Side-chain swaps in a nanobody against a bacterial response regulator

The target is a response regulator transcription factor from Actinomycetota, possibly just one domain of it: MTSILIVDDHPIVRQGLRSLLSNYPEFDVVGEAAAVDEGLAAFRRHRPDVSLVDIRLGSGSGLDLVDSILEEEPGARVVVVSSFDDDEYVTRSLRAGALGYVLKVDSPSVLVTAIETVAAGQRALSPRVTAHLVEQLMGEASSPEPDLDQVELRMLSMLSRGMSNGQIAEELYMSDTTVKRRLRVVFGKLGVSKRAEAVGAAARRGLI

The starting nanobody, numbered sequentially along its chain rather than by an antibody scheme: EVQLVESGGGLVQAGGSLRLSCVASGIKHPMLLYAWYRQPPGNERDWVATIVLEVTAYADSVKGRFTVSRDNAKNTLYLQMNSLEPEDTATYYCWDFLHEIWGQGTLVTVSS

The predicted pose of the binder on its target:
């Protein structure tokens, strides 16, 4: 018996989901809610095995409910059910810890499979969401760190050990002029202009 | 804390093969959104391959030669590289999209 909470601000949607799920004897819809605060109260009351959460909940965001549920119970198993495949909603839901994301336009079997998969602690995405994420990730990844190559990282390590440009030049088989030029590139990538700043910036970012 | 560690790089002759590994530690949920990138010497970082659940995509320059896969039991992402060319010489990085982290990279050098 998998207990299910449904959170969606449209009574017709909740009725449709309850009717669909009633065809599956392994599922038990234990509660419904139409808003964020009501959804969190229902979660606390019922402690469902799976929560189905719509992104748009009238006056609030379903993402706020997902965040609140997972903050209170990090092991909670949430499937987002949404009209949107927008990058922001999908990515935010998954980063918050939702295990599944399906679209309301998907076939009923997609939702049922997602609930079963998520109830088992596995990830489930509708095919359209999967395809969308693949396309998003085909582009340049967002990076919080500077794009330093291996030689540049070695140079930073040598700087952190107090090595002079001449010592770095000897170690890397470069001229002093080449070392100065490469370090200027490294400083630019780190957004600094002096070697002491570079060591500090690299240390704060975990590069060394 | 989530960390990625690449391994398996090295020197190989053109036409050869290598298998790169990326081990993820500190993750709470099964692996989901991962990519391989590479940075050739003196060049910008280039996308190589992506895996989302069971679905993969590849850069045109590596299609048919490279295969990405994962082993959820070991939290490990793989890049099988066949028919290597000198142009494949680069530092290879794995990228975890959800945690927005890179590995340290592993150097692949393909000699002619």
């Amino acid at each position: 018996m998998t207990s299910i909470l449904i959170v969606d601000d449209h009574p017709i949607v909740r009725q449709g989901l309850r009717s669909l799920l009633s065809n599956y004897p392994e599922f038990d819809v234990v509660g419904e809610a139409a808003a964020v605060d009501e959804g969190l109260a229902a979660f606390r009351r019922h402690r469902p095995d799976v929560s189905l959460v719509d992104i748009r909940l009238g006056s609030g965001s379903g993402l706020d409910l997902v965040d609140s549920i997972l903050e209170e119970e990090p092991g909670a198993r949430v499937v987002v059910v949404s009209s949107f495949d927008d990058d922001e909603y999908v990515t935010r839901s998954l980063r918050a810890g939702a295990l599944g994301y399906v679209l309301k336009v998907d076939s009923p079997s997609v939702l049922v499979t997602a609930i079963e998969t998520v109830a088992a602690g596995q990830r489930a995405l509708s095919p359209r969401v999967t395809a969308h994420l693949v396309e998003q990730l085909m582009g340049e990844a967002s990076s919080p760190e500077p794009d330093l190559d291996q030689v540049e990282l070695r140079m930073l390590s040598m700087l952190s050990r107090g090595m002079s440009n001449g010592q770095i030049a000897e170690e890397l088989y470069m001229s002093d002029t080449t070392v100065k030029r490469r370090l200027r590139v490294v400083f630019g990538k780190l957004g600094v202009s002096k070697r002491a700043e570079a060591v500090g910036a690299a240390a704060r970012r975990g590069l060394i | 804390e989530v960390q990625l560690v690449e391994s398996g790089g090295g020197l190989v002759q053109a036409g050869g093969s290598l298998r790169l590994s990326c081990v993820a530690s500190g993750i709470k949920h099964p692996m989901l959104l991962y990519a391989w990138y590479r940075q050739p010497p003196g060049n910008e970082r280039d996308w190589v391959a992506t895996i989302v659940l069971e679905v993969t995509a590849y850069a045109d320059s590596v299609k048919g030669r490279f295969t990405v896969s994962r082993d959820n039991a070991k939290n490990t992402l793989y890049l099988q590289m066949n028919s290597l060319e000198p142009e494949d010489t680069a530092t290879y990085y794995c990228w975890d999209f959800l945690h927005e982290i890179w590995g340290q990279g592993t150097l692949v050098t393909v000699s002619s």

Every structure and outcome here is a computer's prediction of the interface, and none is a laboratory measurement.

1. We begin with the starting design as our template and swap T50M. The nanobody's Thr50, in CDR2, rests against target Leu137 and hydrogen bonds to its backbone. Predicted affinity is much lower, and the variant has no reliable placement on the target. Methionine is longer and has no hydroxyl, so it probably gives up the hydrogen bond while crowding the helix.

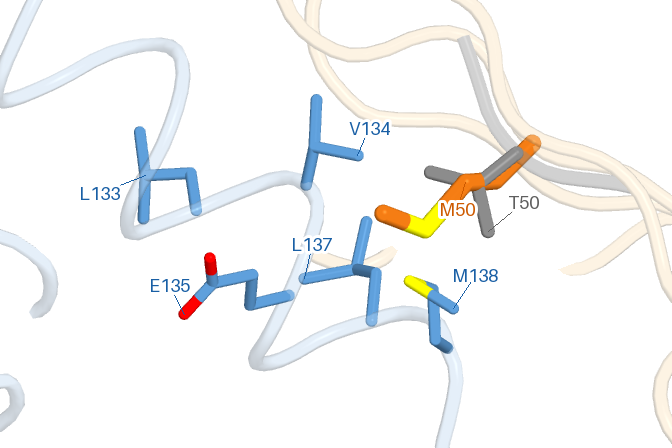
T50M laid onto the template's pose, with the old side chain gray, the new one orange, and target Leu133, Val134, Glu135, Leu137 and Met138 blue. Each close-up shows one of several predicted models, with close polar atoms joined by dashes; the description keeps to bonds found in a majority of the models.

2. Next is L32F in CDR1, where the leucine lies against the target's Leu94, Arg123 and Leu125. Predicted affinity is essentially unchanged, and we keep the template. Phenylalanine touches the same residues, while nearby binder Pro30 loses its packing and backbone hydrogen bond with target Arg123. There seems to be room for a ring, but no net benefit from one.

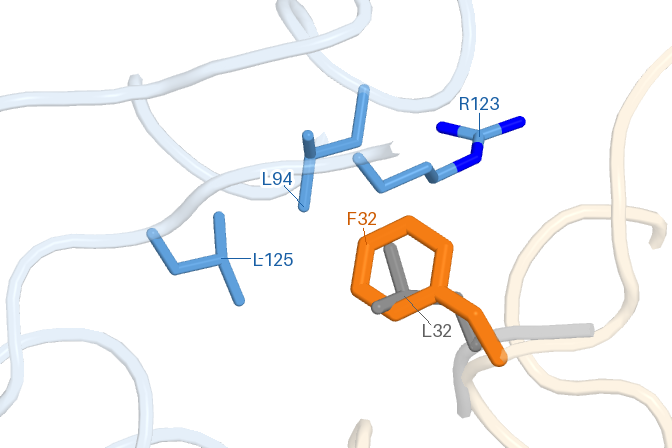
L32F beside target Leu94, Arg123 and Leu125.

3. This variant pairs V55T with A57Y, both in CDR2. Val55 touches target Thr130 and Val134, and Ala57 touches target Met138. It is a far poorer predicted binder, and its position on the target is uncertain. A tyrosine may not fit where a methyl group meets the helix, though we can't separate that from making position 55 polar.

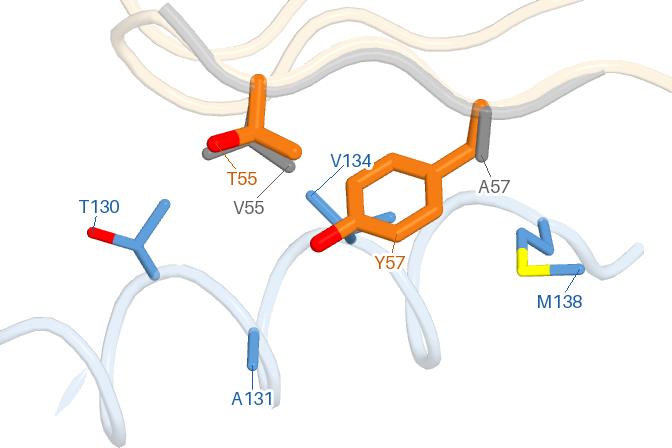
V55T and A57Y laid onto the template's pose, near target Thr130, Ala131, Val134 and Met138.

4. Now take L53E with W95N. Leu53 in CDR2 sits against the target's Arg123 and Leu125, and Trp95 in CDR3 against its Pro144. The predicted effect is strongly negative, with no trustworthy pose to inspect. Glutamate could in principle pair with the arginine, but both swaps remove nonpolar surface, and either loss could be responsible.

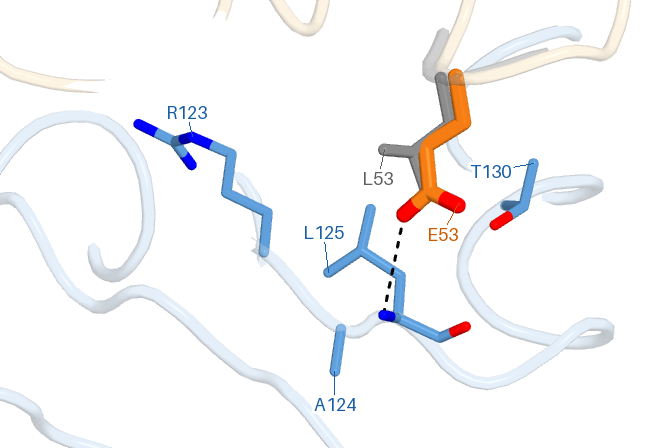
L53E with target Arg123, Ala124, Leu125 and Thr130.

5. Here T56L in CDR2 accompanies F97L in CDR3. Thr56 has no regular partner on the target. Phe97 spreads over target Thr91, Gln136 and Leu137, and its backbone hydrogen bonds to target Arg95. The variant is predicted to bind much more weakly and finds no dependable pose. Losing the broad ring is the likelier cause, although this pair doesn't isolate it.

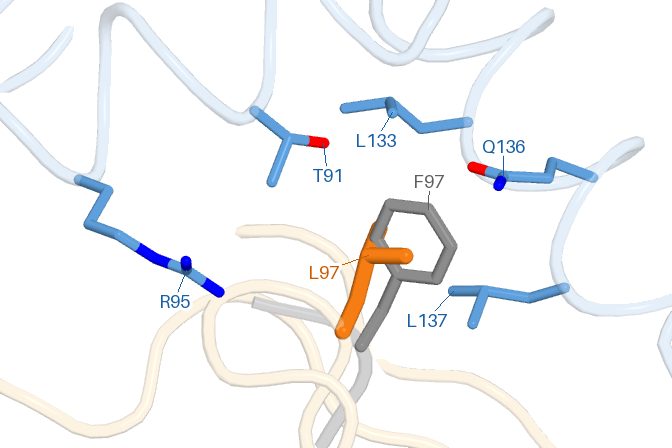
F97L among target Thr91, Arg95, Leu133, Gln136 and Leu137.

6. H29V changes a CDR1 histidine that leans on Leu99 and Arg123, both in loops of the target. Predicted affinity is lower, and the docking becomes uncertain. A short, branched valine may be unable to reach across these residues as the flat imidazole does.

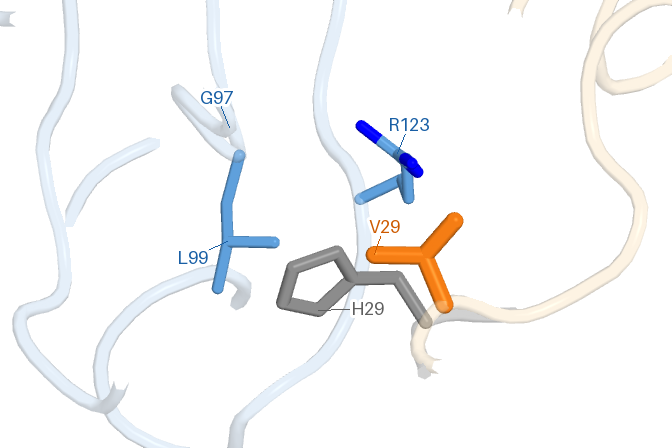
H29V laid onto the template's pose, near target Gly97, Leu99 and Arg123.

7. In CDR3, we look at L98I. Leu98 nestles against target Leu94 and Arg95, with a backbone hydrogen bond to that arginine. The predicted effect is large and negative, and no convincing complex emerges. Isoleucine is about as large and as greasy as leucine, so shape is the likely issue: branching next to the backbone could disturb both the packing and the hydrogen bond.

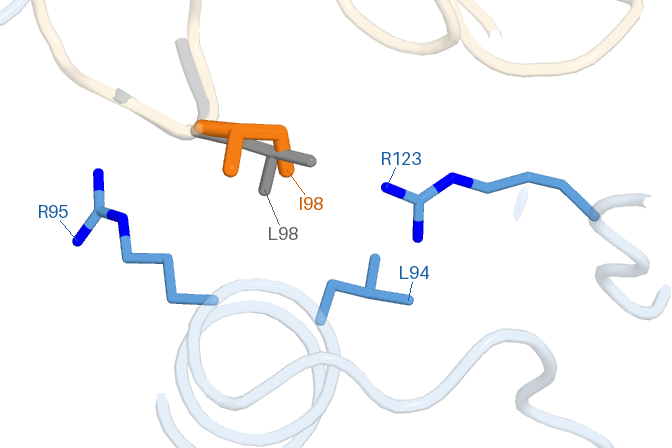
L98I laid onto the template's pose, facing target Leu94, Arg95 and Arg123.

8. L53W and L98W put tryptophans in place of the leucines that meet target Arg123 and Leu125, and target Leu94 and Arg95, respectively. This is a much poorer predicted binder, without a well-defined pose. At least one of the sites probably lacks room for an indole, but we can't say which.

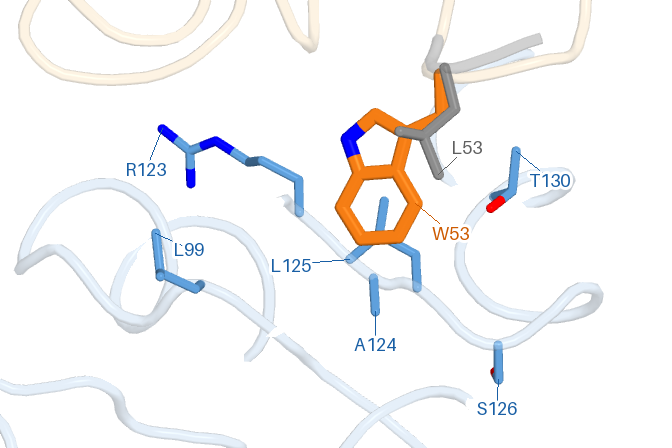
L53W laid onto the template's pose, with target Leu99, Arg123, Ala124, Leu125, Ser126 and Thr130.

9. Consider V52L with L98M. Val52 in CDR2 sits on the target helix at Thr130, Leu133 and Val134, while Leu98 holds against target Leu94 and Arg95. Predicted affinity is far lower, and the placement is unreliable. Both swaps keep the site hydrophobic, which suggests that exact fit matters at one or both.

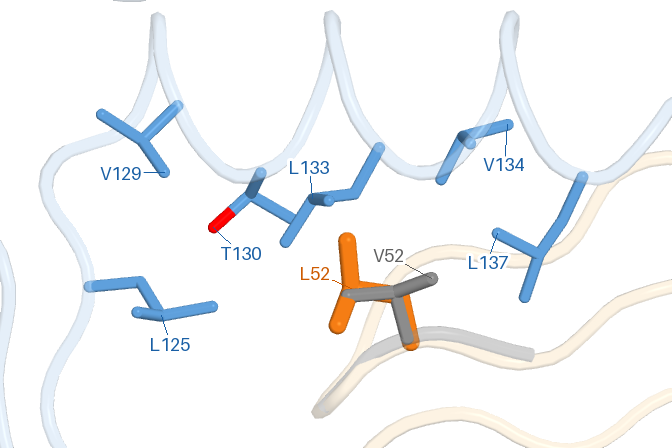
V52L laid onto the template's pose, among target Leu125, Val129, Thr130, Leu133, Val134 and Leu137.

10. H99N replaces a CDR3 histidine that makes no consistent contact with the target. The variant is predicted to bind more tightly, and it becomes the template. Asn99 has no lasting contact either, and binder Pro30 stops packing against target Arg123. The contacts don't explain this result; an effect on the shape of CDR3 is one possibility.

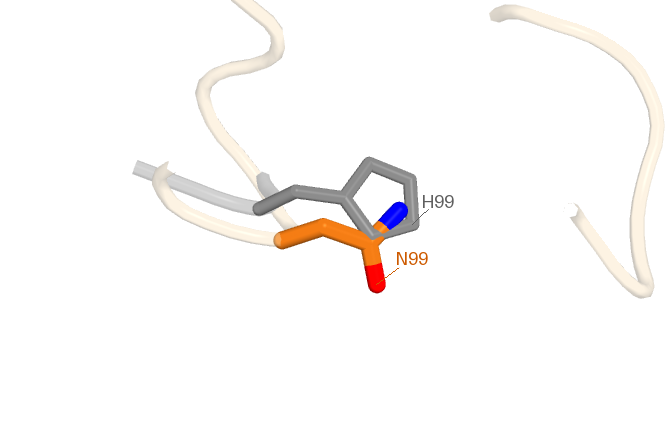
H99N, with no target residue close enough to draw.

11. On that template come V55T and E100K. Val55 touches target Thr130 and Val134, and Glu100 in CDR3 lies against target Arg95 in a salt bridge. The predicted effect is positive, so both swaps carry forward. The nanobody shifts, leaving Thr55 on target Thr130 and Lys100 just grazing target Asp87. Binder Ala35 now meets target Leu137, and framework Tyr37 hydrogen bonds to the backbone of target Leu137 and Met138, while CDR1 gives up some contacts. The new seating may outweigh the lost salt bridge, though neither swap can claim the credit alone. Since Thr55 is tolerated here, Tyr57 looks the likelier problem in variant 3.

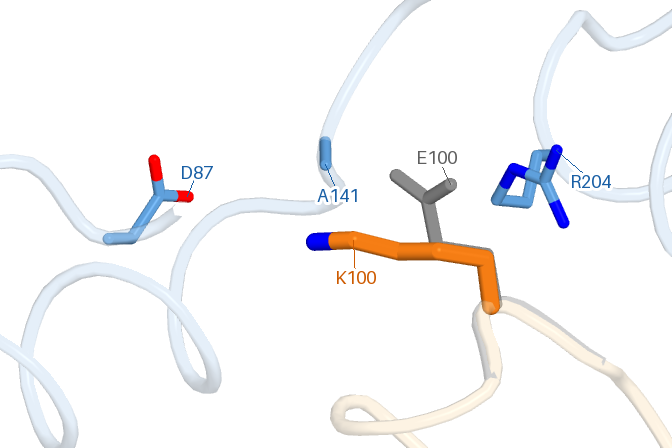
E100K with the earlier binder laid onto the new pose, near target Asp87, Ala141 and Arg204.

12. L33F and Y34H are neighbors in CDR1. In the current template, Leu33 contacts target Leu94 and Leu133, and Tyr34 only brushes target Leu137. The variant is predicted to bind far more weakly. His34 still brushes that leucine, and Phe33 extends its reach to target Arg123 and Leu125. But the pose moves, binder Ala35 leaves target Leu137, and binder Lys100 comes close to the like charge of target Arg95. The larger ring may force a less favorable seating, or Tyr34 may be needed to support the nanobody itself.

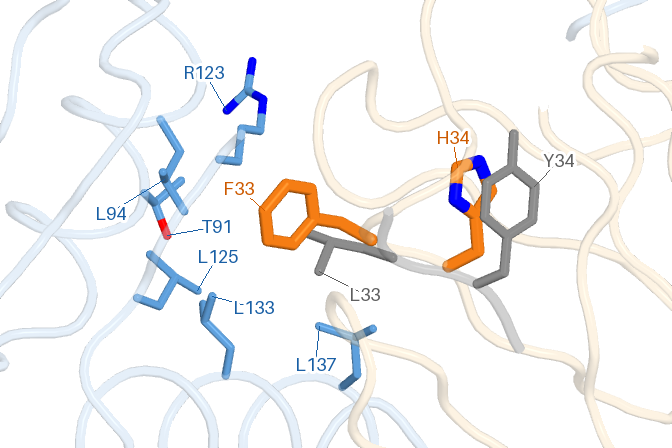
L33F and Y34H with target Thr91, Leu94, Arg123, Leu125, Leu133 and Leu137.

13. We turn to L32Q, with Leu32 now resting on target Arg123. Predicted affinity is lower. Glutamine does hydrogen bond to the arginine, but the nanobody moves, Leu33 loses target Leu133, and Lys100 again approaches target Arg95. A neutral hydrogen bond apparently doesn't compensate for the rearrangement.

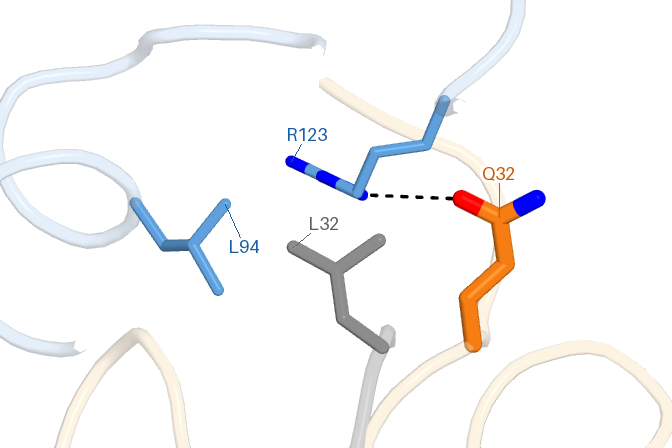
L32Q beside target Leu94 and Arg123.

14. P30D and L32D place aspartates in CDR1, where Pro30 skims target Arg123 and Leu32 lies against it. This is a better predicted binder, and it takes over as the template. Asp32 keeps the packing and adds a salt bridge to the arginine, while Asp30 has no stable partner. As the pose adjusts, binder His29 regains target Leu99 and Lys100 lies along target Arg95. Negative charge plausibly offers what neutral glutamine could not, although the two swaps are never separated.

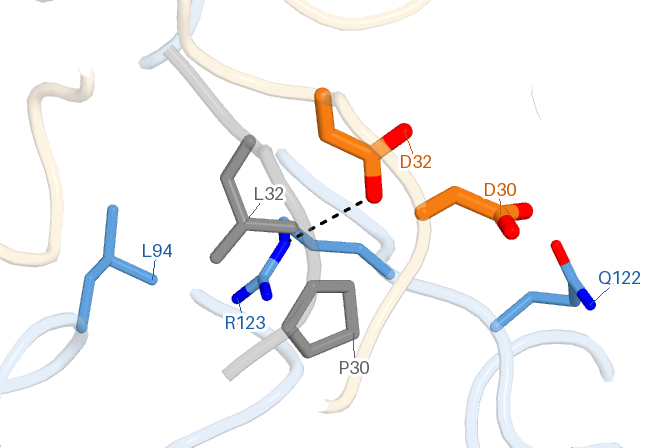
P30D and L32D near target Leu94, Gln122 and Arg123.

15. F97L now appears alone. In this template, Phe97 spans the target's Thr91, Leu133, Gln136, Leu137 and Glu140. The predicted effect is negative. Leucine retains only target Leu137, and new contacts from binder His29, Asp30 and Tyr37 don't make up the difference. Hydrophobicity by itself seems insufficient where a ring bridges two helices.

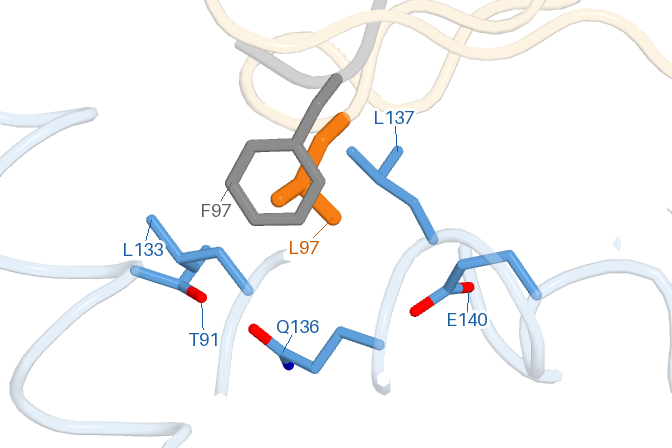
F97L against target Thr91, Leu133, Gln136, Leu137 and Glu140.

16. D32F comes with F97S, replacing the aspartate paired with target Arg123 and the ring that reaches from target Thr91 to Glu140. The variant is predicted to bind more weakly. Phe32 lies on target Leu94 and Arg123, and binder Asp30 takes up a salt bridge to that arginine. Ser97 touches target Leu137 and hydrogen bonds to Glu140. These replacements probably fall short of the lost packing at position 97.

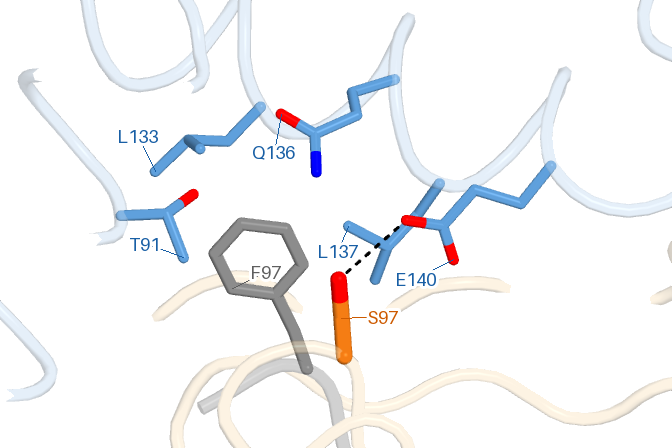
F97S with target Thr91, Leu133, Gln136, Leu137 and Glu140.

17. Next we have Y34W and L98Y. Tyr34 is in slight contact with target Leu137, while Leu98 touches target Leu94 and bonds through its backbone to target Arg95. The result is a poorer predicted binder. Trp34 adds no real contact, and in a shifted pose Tyr98 trades the leucine's partners for packing and a hydrogen bond with target Arg123. Binder Asp32 loses its packing there, so the tyrosine may be intruding, though Trp34 could also contribute.

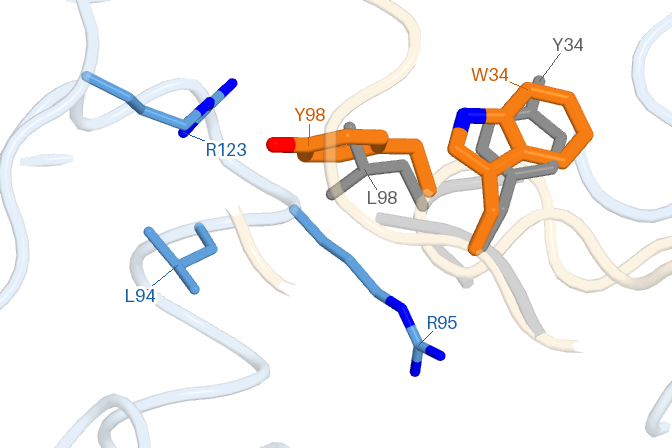
L98Y and Y34W with the earlier binder laid onto the new pose, near target Leu94, Arg95 and Arg123.

18. F97S on its own removes the ring lying across target Thr91, Leu133, Gln136, Leu137 and Glu140. Predicted affinity is much lower. The pose shifts, and serine touches only target Leu137, without the hydrogen bond seen in variant 16. That supports a need for broad packing here, and suggests that Phe32 cushioned the loss in that variant.

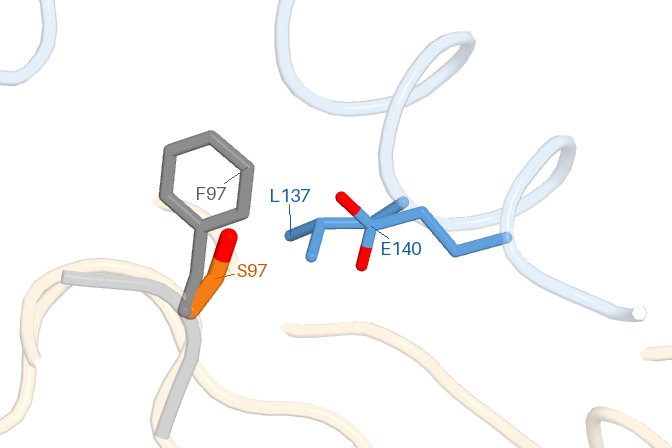
F97S with the earlier binder laid onto the new pose, beside target Leu137 and Glu140.

The best design overall is variant 14, carrying P30D, L32D, V55T, H99N and E100K. It is a far better predicted binder than the start, with moderate confidence in the modelled interface.

Its sequence is: EVQLVESGGGLVQAGGSLRLSCVASGIKHDMDLYAWYRQPPGNERDWVATIVLETTAYADSVKGRFTVSRDNAKNTLYLQMNSLEPEDTATYYCWDFLNKIWGQGTLVTVSS

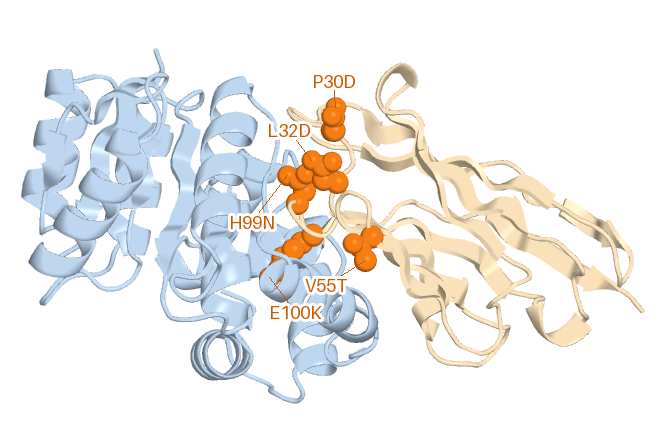
The whole final complex, with the target pale blue, the nanobody pale orange, and side chains that differ from the start as orange spheres.

So what does this target want? The predictions favor closely fitted, mostly nonpolar side chains along its helix from Thr130 to Met138 and around Leu94. On the nanobody, that means the aromatic Phe97 bridging the helices, and Leu98 against target Leu94 with its backbone bonded to Arg95. Compact Thr50 suits target Leu137, with framework Tyr37 bonding to the helix backbone and Trp47 covering target Met138. Leu33, Val52 and Leu53 complete the nonpolar face, although they are changed only in paired swaps.

Near the target's Leu99 and Arg123, the predictions favor His29 and an acidic CDR1, with Asp32 making the salt bridge. They also favor Asn99, for unclear reasons, and Thr55 together with Lys100, so the original salt bridge to target Arg95 appears dispensable.

They disfavor shrinking binder position 97, lengthening 50 to methionine, and putting valine at 29, glutamine at 32 or isoleucine at 98. Every variant with a new aromatic ring at 33, 53, 57 or 98 is also a poorer predicted binder, though each carries a second swap. On this surface, extra bulk or a new hydrogen bond seems to be of little use if it disturbs the existing fit.